Target, B3 domain-containing protein isoform X2 from Salvia divinorum (possibly a single domain of it): MEAFTCVLIAANFARGLNLPTIWWKTHIEDKDCTEEFTVWVGDYPWTMYVTTEAENVWISSGWKTFARANEFCVGTMCRFGLLPWPAKTFNVTFSR

Starting binder, a nanobody of 112 residues: EVQLVESGGGLVQAGGSLRLSCVASGIKLDDNLYAWYRQPPGNERDWVATIHNDLQRYADSVKGRFTVSRDNAKNTLYLQMNSLEPEDTATYYCWDPHETIWGQGTLVTVSS

The site comprised the target's Thr38, Trp40, Pro45 and Asn91 in strands, with Met1, Asp43 and the stretch from Leu83 to Ala87 in loops. The nanobody's CDR2 lay over Trp40 and its neighbours, CDR1 reached Trp40, Leu83 and Asn91, and CDR3 met Met1, Leu83 and Pro84. Framework aromatics covered Pro84, Pro86 and Ala87. Numbering is sequential along each chain rather than by an antibody scheme. All structures and binding effects here were computed, and none was measured at the bench.

Trial 1. With P97I installed in CDR3, the nanobody was predicted to be a superior binder. Pro97 had only grazed the target's Met1, whereas Ile97 packed against both Met1 and Asn91. The branched side chain may have suited this edge of the site, or the loop may have benefited from losing proline's rigid ring. The change was carried forward.

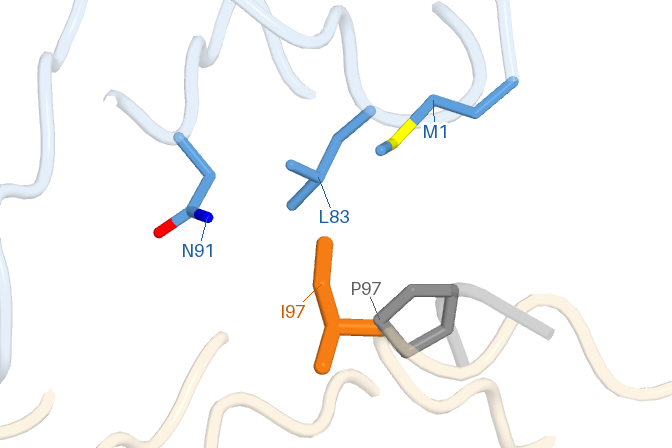
P97I beside the target's Met1, Leu83 and Asn91, with the old side chain in gray, the new one in orange and target residues in blue. The close-ups each come from a single predicted structure, whose polar contacts are dashed; a bond that most other predictions lack is treated as absent in the text.

Trial 2. The L33P variant in CDR1, set against the best design so far, was a far weaker binder by prediction. Leu33 had bridged the target's Trp40, Leu83 and Asn91. With proline, no reliable bound arrangement emerged, so there were no new contacts to examine. Proline's short reach and constrained backbone were both possible causes.

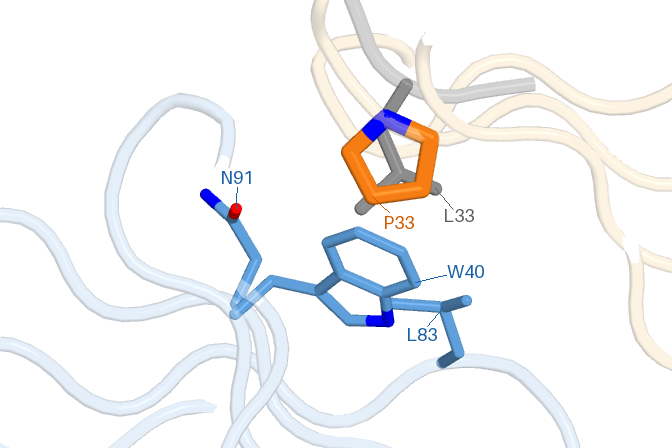
L33P with the target's Trp40, Leu83 and Asn91.

Trial 3. The computed verdict on L33S was greatly reduced binding. Again the complex could not be modelled with confidence. Serine leaves the backbone free but is small and polar, which suggested that leucine's reach across the target's Trp40, Leu83 and Asn91 mattered in itself.

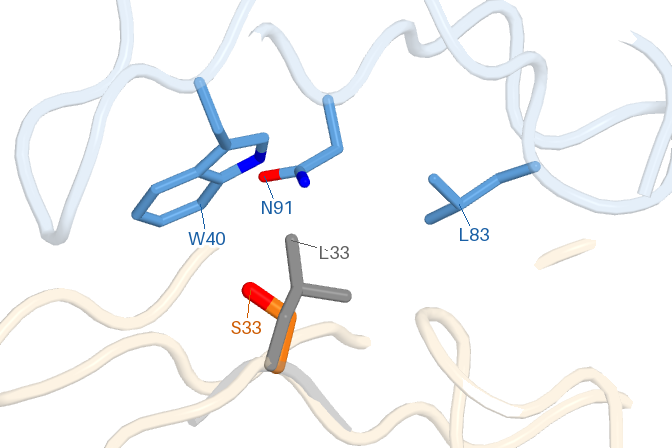
L33S, overlaid on the earlier design's pose, with the target's Trp40, Leu83 and Asn91.

Trial 4. The predicted consequence of I97T was preserved binding. Thr97 only brushed the target's Met1, Leu83 and Asn91, while the binder's Thr100 picked up packing on Met1. Since a looser fit did about as well, the earlier gain at position 97 may have owed more to replacing proline with a branched residue than to tight packing. Ile97 was retained.

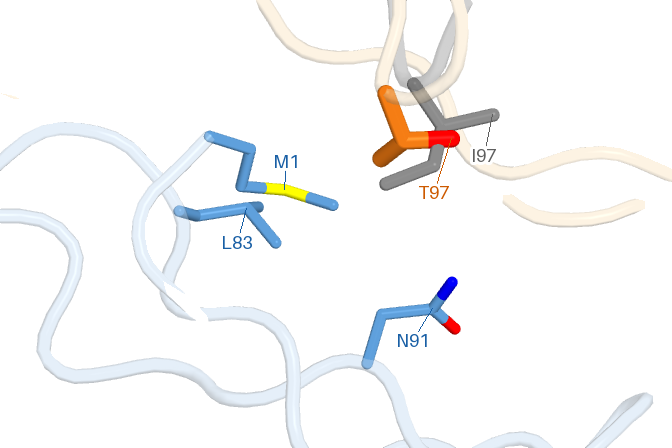
I97T with the target's Met1, Leu83 and Asn91.

Trial 5. For H52G in CDR2, predicted affinity showed a large improvement over the best design so far. His52 had packed on the target's Trp40, Gly42 and Asp43 and hydrogen-bonded to the Gly42 backbone. Gly52 made only glancing contact with Trp40 and Asp43. The binder's Leu33 also lost Leu83, and its Asp31 came near the like-charged Asp43. These contacts did not explain the gain. Possibly histidine had crowded the interface, or glycine let the loop adopt a more comfortable shape. Gly52 was carried forward.

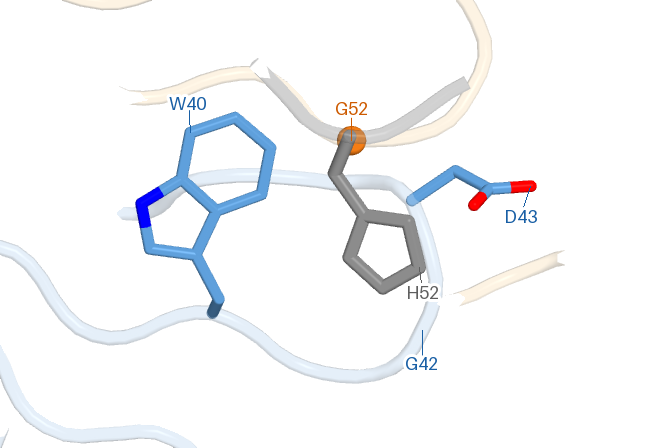
H52G with the target's Trp40, Gly42 and Asp43.

Trial 6. With N53Y in CDR2, the nanobody was modelled as an equivalent binder. Asn53 had packed on the target's Asp43, and Tyr53 kept that contact while adding a hydrogen bond through its backbone. The ring found no new partner, and Asn53 stayed.

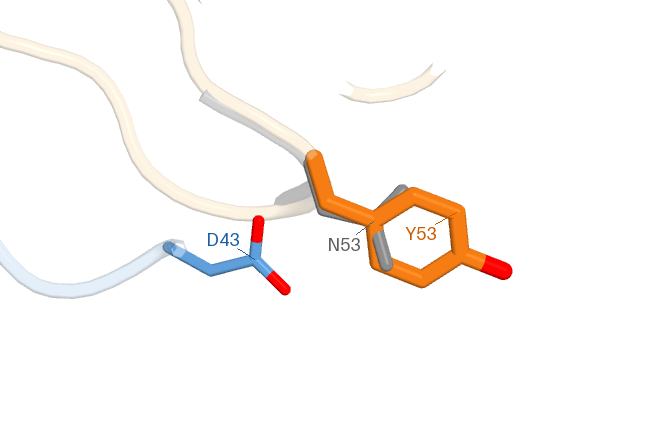
N53Y with the target's Asp43.

Trial 7. The N53R variant was predicted to bind about as well as the best design so far. Arg53 packed on the target's Asp43, as asparagine had, and formed a salt bridge with it. Charge pairs near solvent often barely repay the cost of shedding water, which may have applied here. The change was not kept.

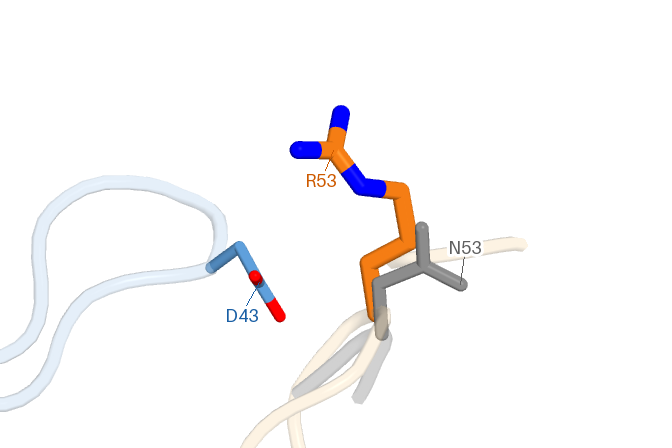
N53R with the target's Asp43.

Trial 8. The verdict on L55A in CDR2 was improved binding in the prediction. Leu55 had rested on the target's Trp40, Tyr44 and Pro45. Ala55 gave up Tyr44 but still packed on Trp40 and Pro45. A methyl group was apparently enough for these rings, and less bulk may have let CDR2 settle more easily. The change joined Ile97 and Gly52.

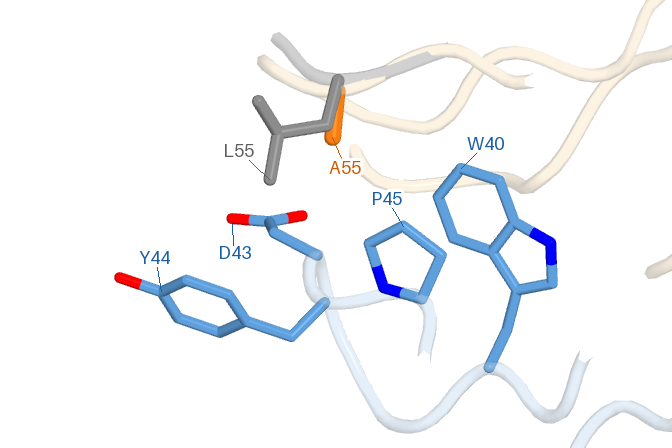
L55A with the target's Trp40, Asp43, Tyr44 and Pro45.

Trial 9. The expected consequence of T50F in CDR2 was sharply weakened binding. Thr50 had packed on the target's Trp40 alone. Phe50 also reached Leu83, Ala87 and Thr89, but the binder's Leu33 lost its contact with Asn91. The ring probably took more room than was available and shifted the surrounding interface. Thr50 remained.

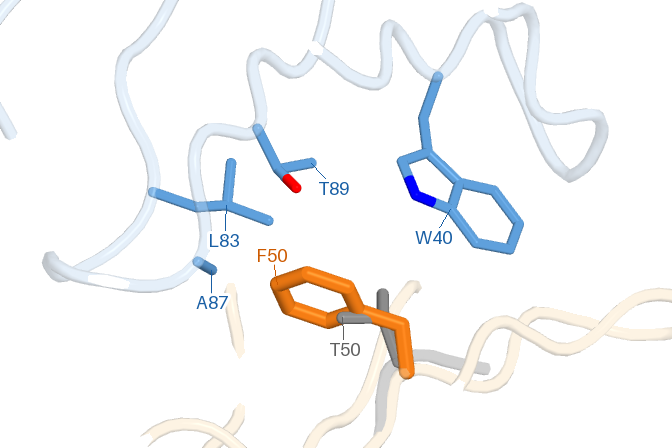
T50F with the target's Trp40, Leu83, Ala87 and Thr89.

Trial 10. For L33W, computed affinity showed a steep decline from the best design so far. Trp33 still packed on the target's Trp40 but lacked leucine's contact with Asn91. A broad, rigid indole seemed unable to fit against both, so hydrophobicity alone did not satisfy this position. Leu33 stayed.

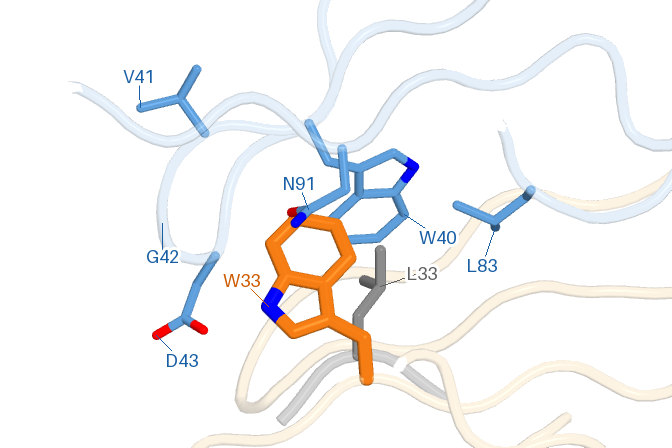
L33W with the target's Trp40, Val41, Gly42, Asp43, Leu83 and Asn91.

Trial 11. With R57Y in CDR2, the nanobody was predicted to be an inferior binder. Arg57 had lain against the target's Trp40 and Pro45, and Tyr57 traded both for Thr38. Elsewhere, the binder's Tyr37 gained packing on Pro86 and its Asn53 a backbone hydrogen bond to Asp43, without making up the loss. Arginine's long, flexible chain probably followed this surface better than a stiff ring, and it was retained.

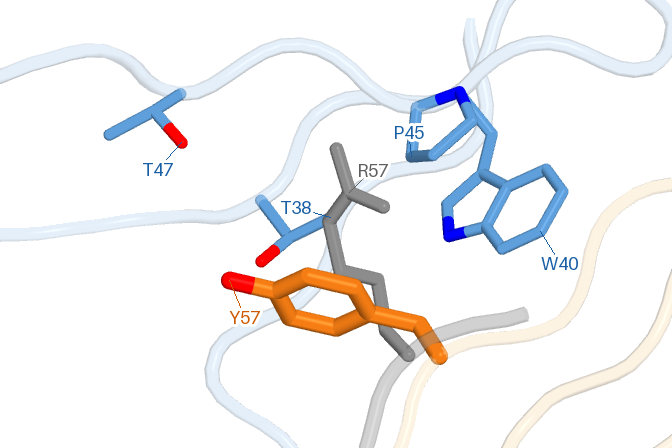
R57Y with the target's Thr38, Trp40, Pro45 and Thr47.

Trial 12. The I51V variant in CDR2 was computed to be on a par with the best design so far. Isoleucine and valine each only skimmed the target's Trp40, so the missing carbon likely meant little to the interface. Ile51 was left in place.

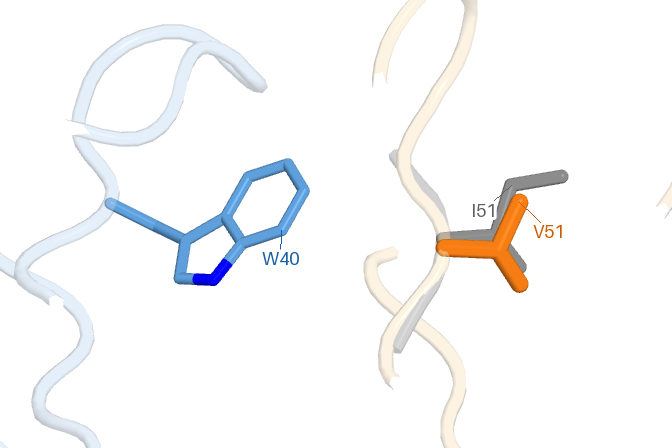
I51V with the target's Trp40.

Trial 13. The predicted verdict on Q56F in CDR2 was essentially unchanged binding. Phe56 stayed at the fringe of the target's Trp40, like glutamine before it, and the binder's Asn53 gained a backbone hydrogen bond to Asp43. The position seemed too peripheral to make use of an aromatic ring, and Gln56 stayed.

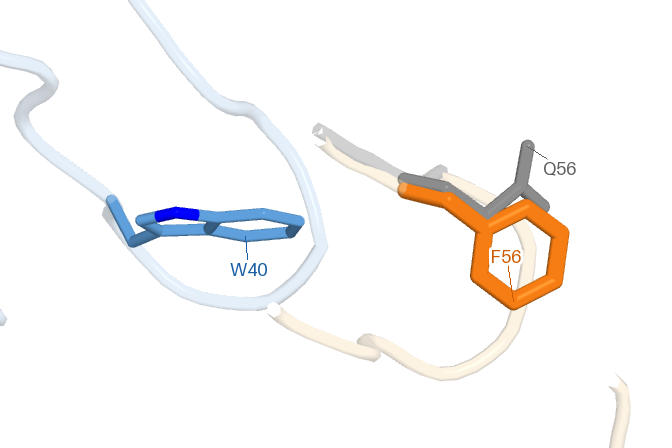
Q56F with the target's Trp40.

Trial 14. The modelled consequence of T50M was weakened binding. Met50 kept threonine's packing on the target's Trp40 and extended to Thr89, while the binder's Asn53 and Asp54 gained backbone hydrogen bonds to Asp43. The penalty was milder than with phenylalanine, consistent with a cramped space that a flexible chain could partly adapt to. The change was dropped.

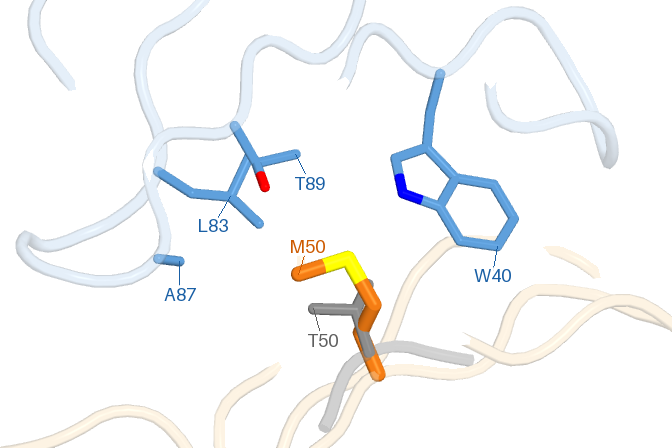
T50M with the target's Trp40, Leu83, Ala87 and Thr89.

Trial 15. For R57P, predicted affinity declined from the best design so far. Pro57 kept the target's Trp40 but lost Pro45. The binder's Leu33 came away from Asn91 and its Trp95 from Leu83, although Asn53 gained a hydrogen bond to Asp43. Both replacements for Arg57 had lost Pro45, suggesting that spanning Trp40 and Pro45 was its useful role. Arg57 remained.

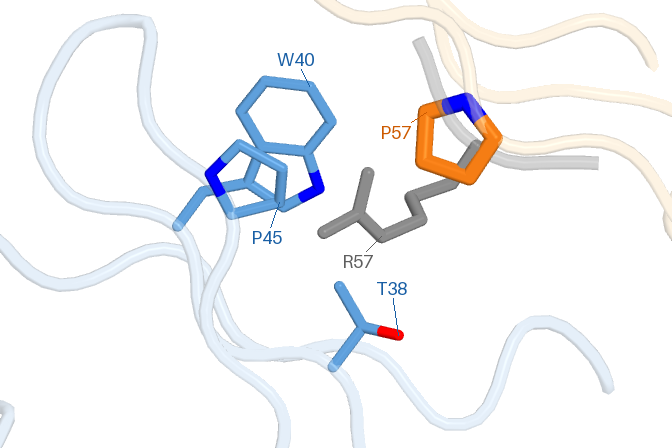
R57P with the target's Thr38, Trp40 and Pro45.

Trial 16. With L33K installed, the nanobody was expected to be an equivalent binder. Lys33 packed on the target's Trp40 and hydrogen-bonded to Asn91 and the Gly42 backbone. The binder's Asn53, Asp54 and Ala55 formed backbone hydrogen bonds to Asp43, though Asn53 no longer packed on it. Lysine's carbon chain plausibly stood in for leucine on Trp40, while its amine engaged Asn91 by polar means. Leu33 was kept.

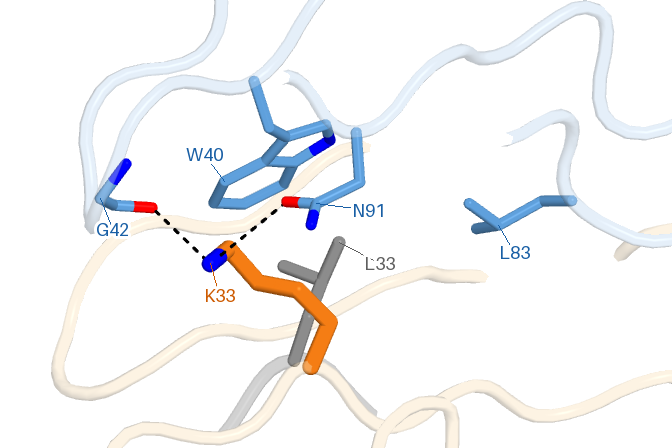
L33K with the target's Trp40, Gly42, Leu83 and Asn91.

Trial 17. The L33P variant, now made alongside Gly52 and Ala55, was predicted to bind far more weakly than the best design so far. This time a pose was obtained, and Pro33 packed on the target's Trp40 and Asn91, as leucine did. The contact partners therefore did not explain the loss. Proline may have distorted CDR1 or covered those residues less fully, and it was not adopted.

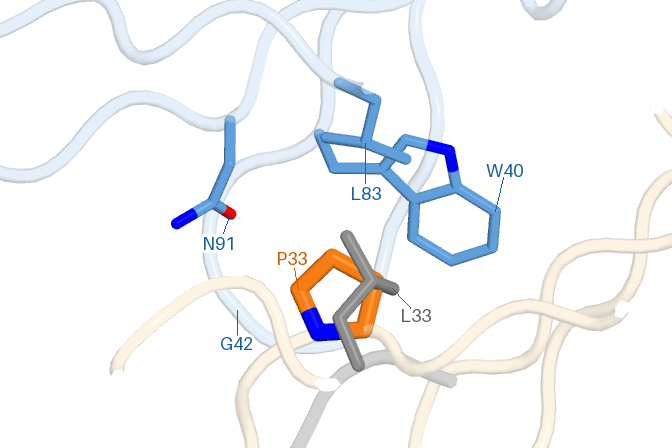
L33P with the target's Trp40, Gly42, Leu83 and Asn91.

The best design overall combined P97I, H52G and L55A. It was predicted to bind far better than the starting nanobody, with a confidently modelled interface.

Final sequence: EVQLVESGGGLVQAGGSLRLSCVASGIKLDDNLYAWYRQPPGNERDWVATIGNDAQRYADSVKGRFTVSRDNAKNTLYLQMNSLEPEDTATYYCWDIHETIWGQGTLVTVSS

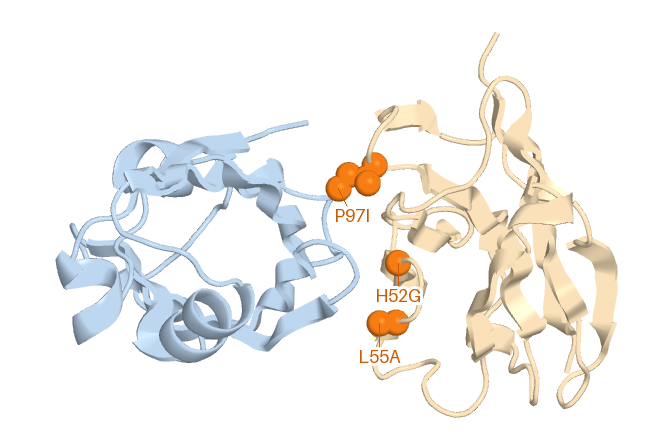
The whole final complex, with the target in pale blue, the binder in pale orange and side chains that differ from the start as orange spheres.

The predictions favored a binder that surrounded the target's Trp40 without crowding it. Binder position 33 did best with an extended, flexible side chain, leucine or lysine, engaging both Trp40 and Asn91. CDR2 favored compact residues, with threonine at 50, glycine at 52 and alanine at 55, plus the long Arg57 across Trp40 and Pro45. Position 97, near the target's Met1, favored a branched residue, isoleucine or threonine. Positions 51, 53 and 56 tolerated the changes tried.

The binder's Tyr37, Arg45, Trp47, Trp95 and Trp102 held the target's loop from Leu83 to Ala87, through aromatic packing and hydrogen bonds to its backbone. They were never varied, so their importance was inferred from structure alone.

The predictions disfavored proline at binder positions 33, 57 and 97, serine or tryptophan at 33, tyrosine at 57, and the bulkier residues tried at 50, 52 and 55. Extra hydrogen bonds or a salt bridge to the target's Asp43 brought no evident gain, and fit around Trp40 appeared to matter more than added contacts.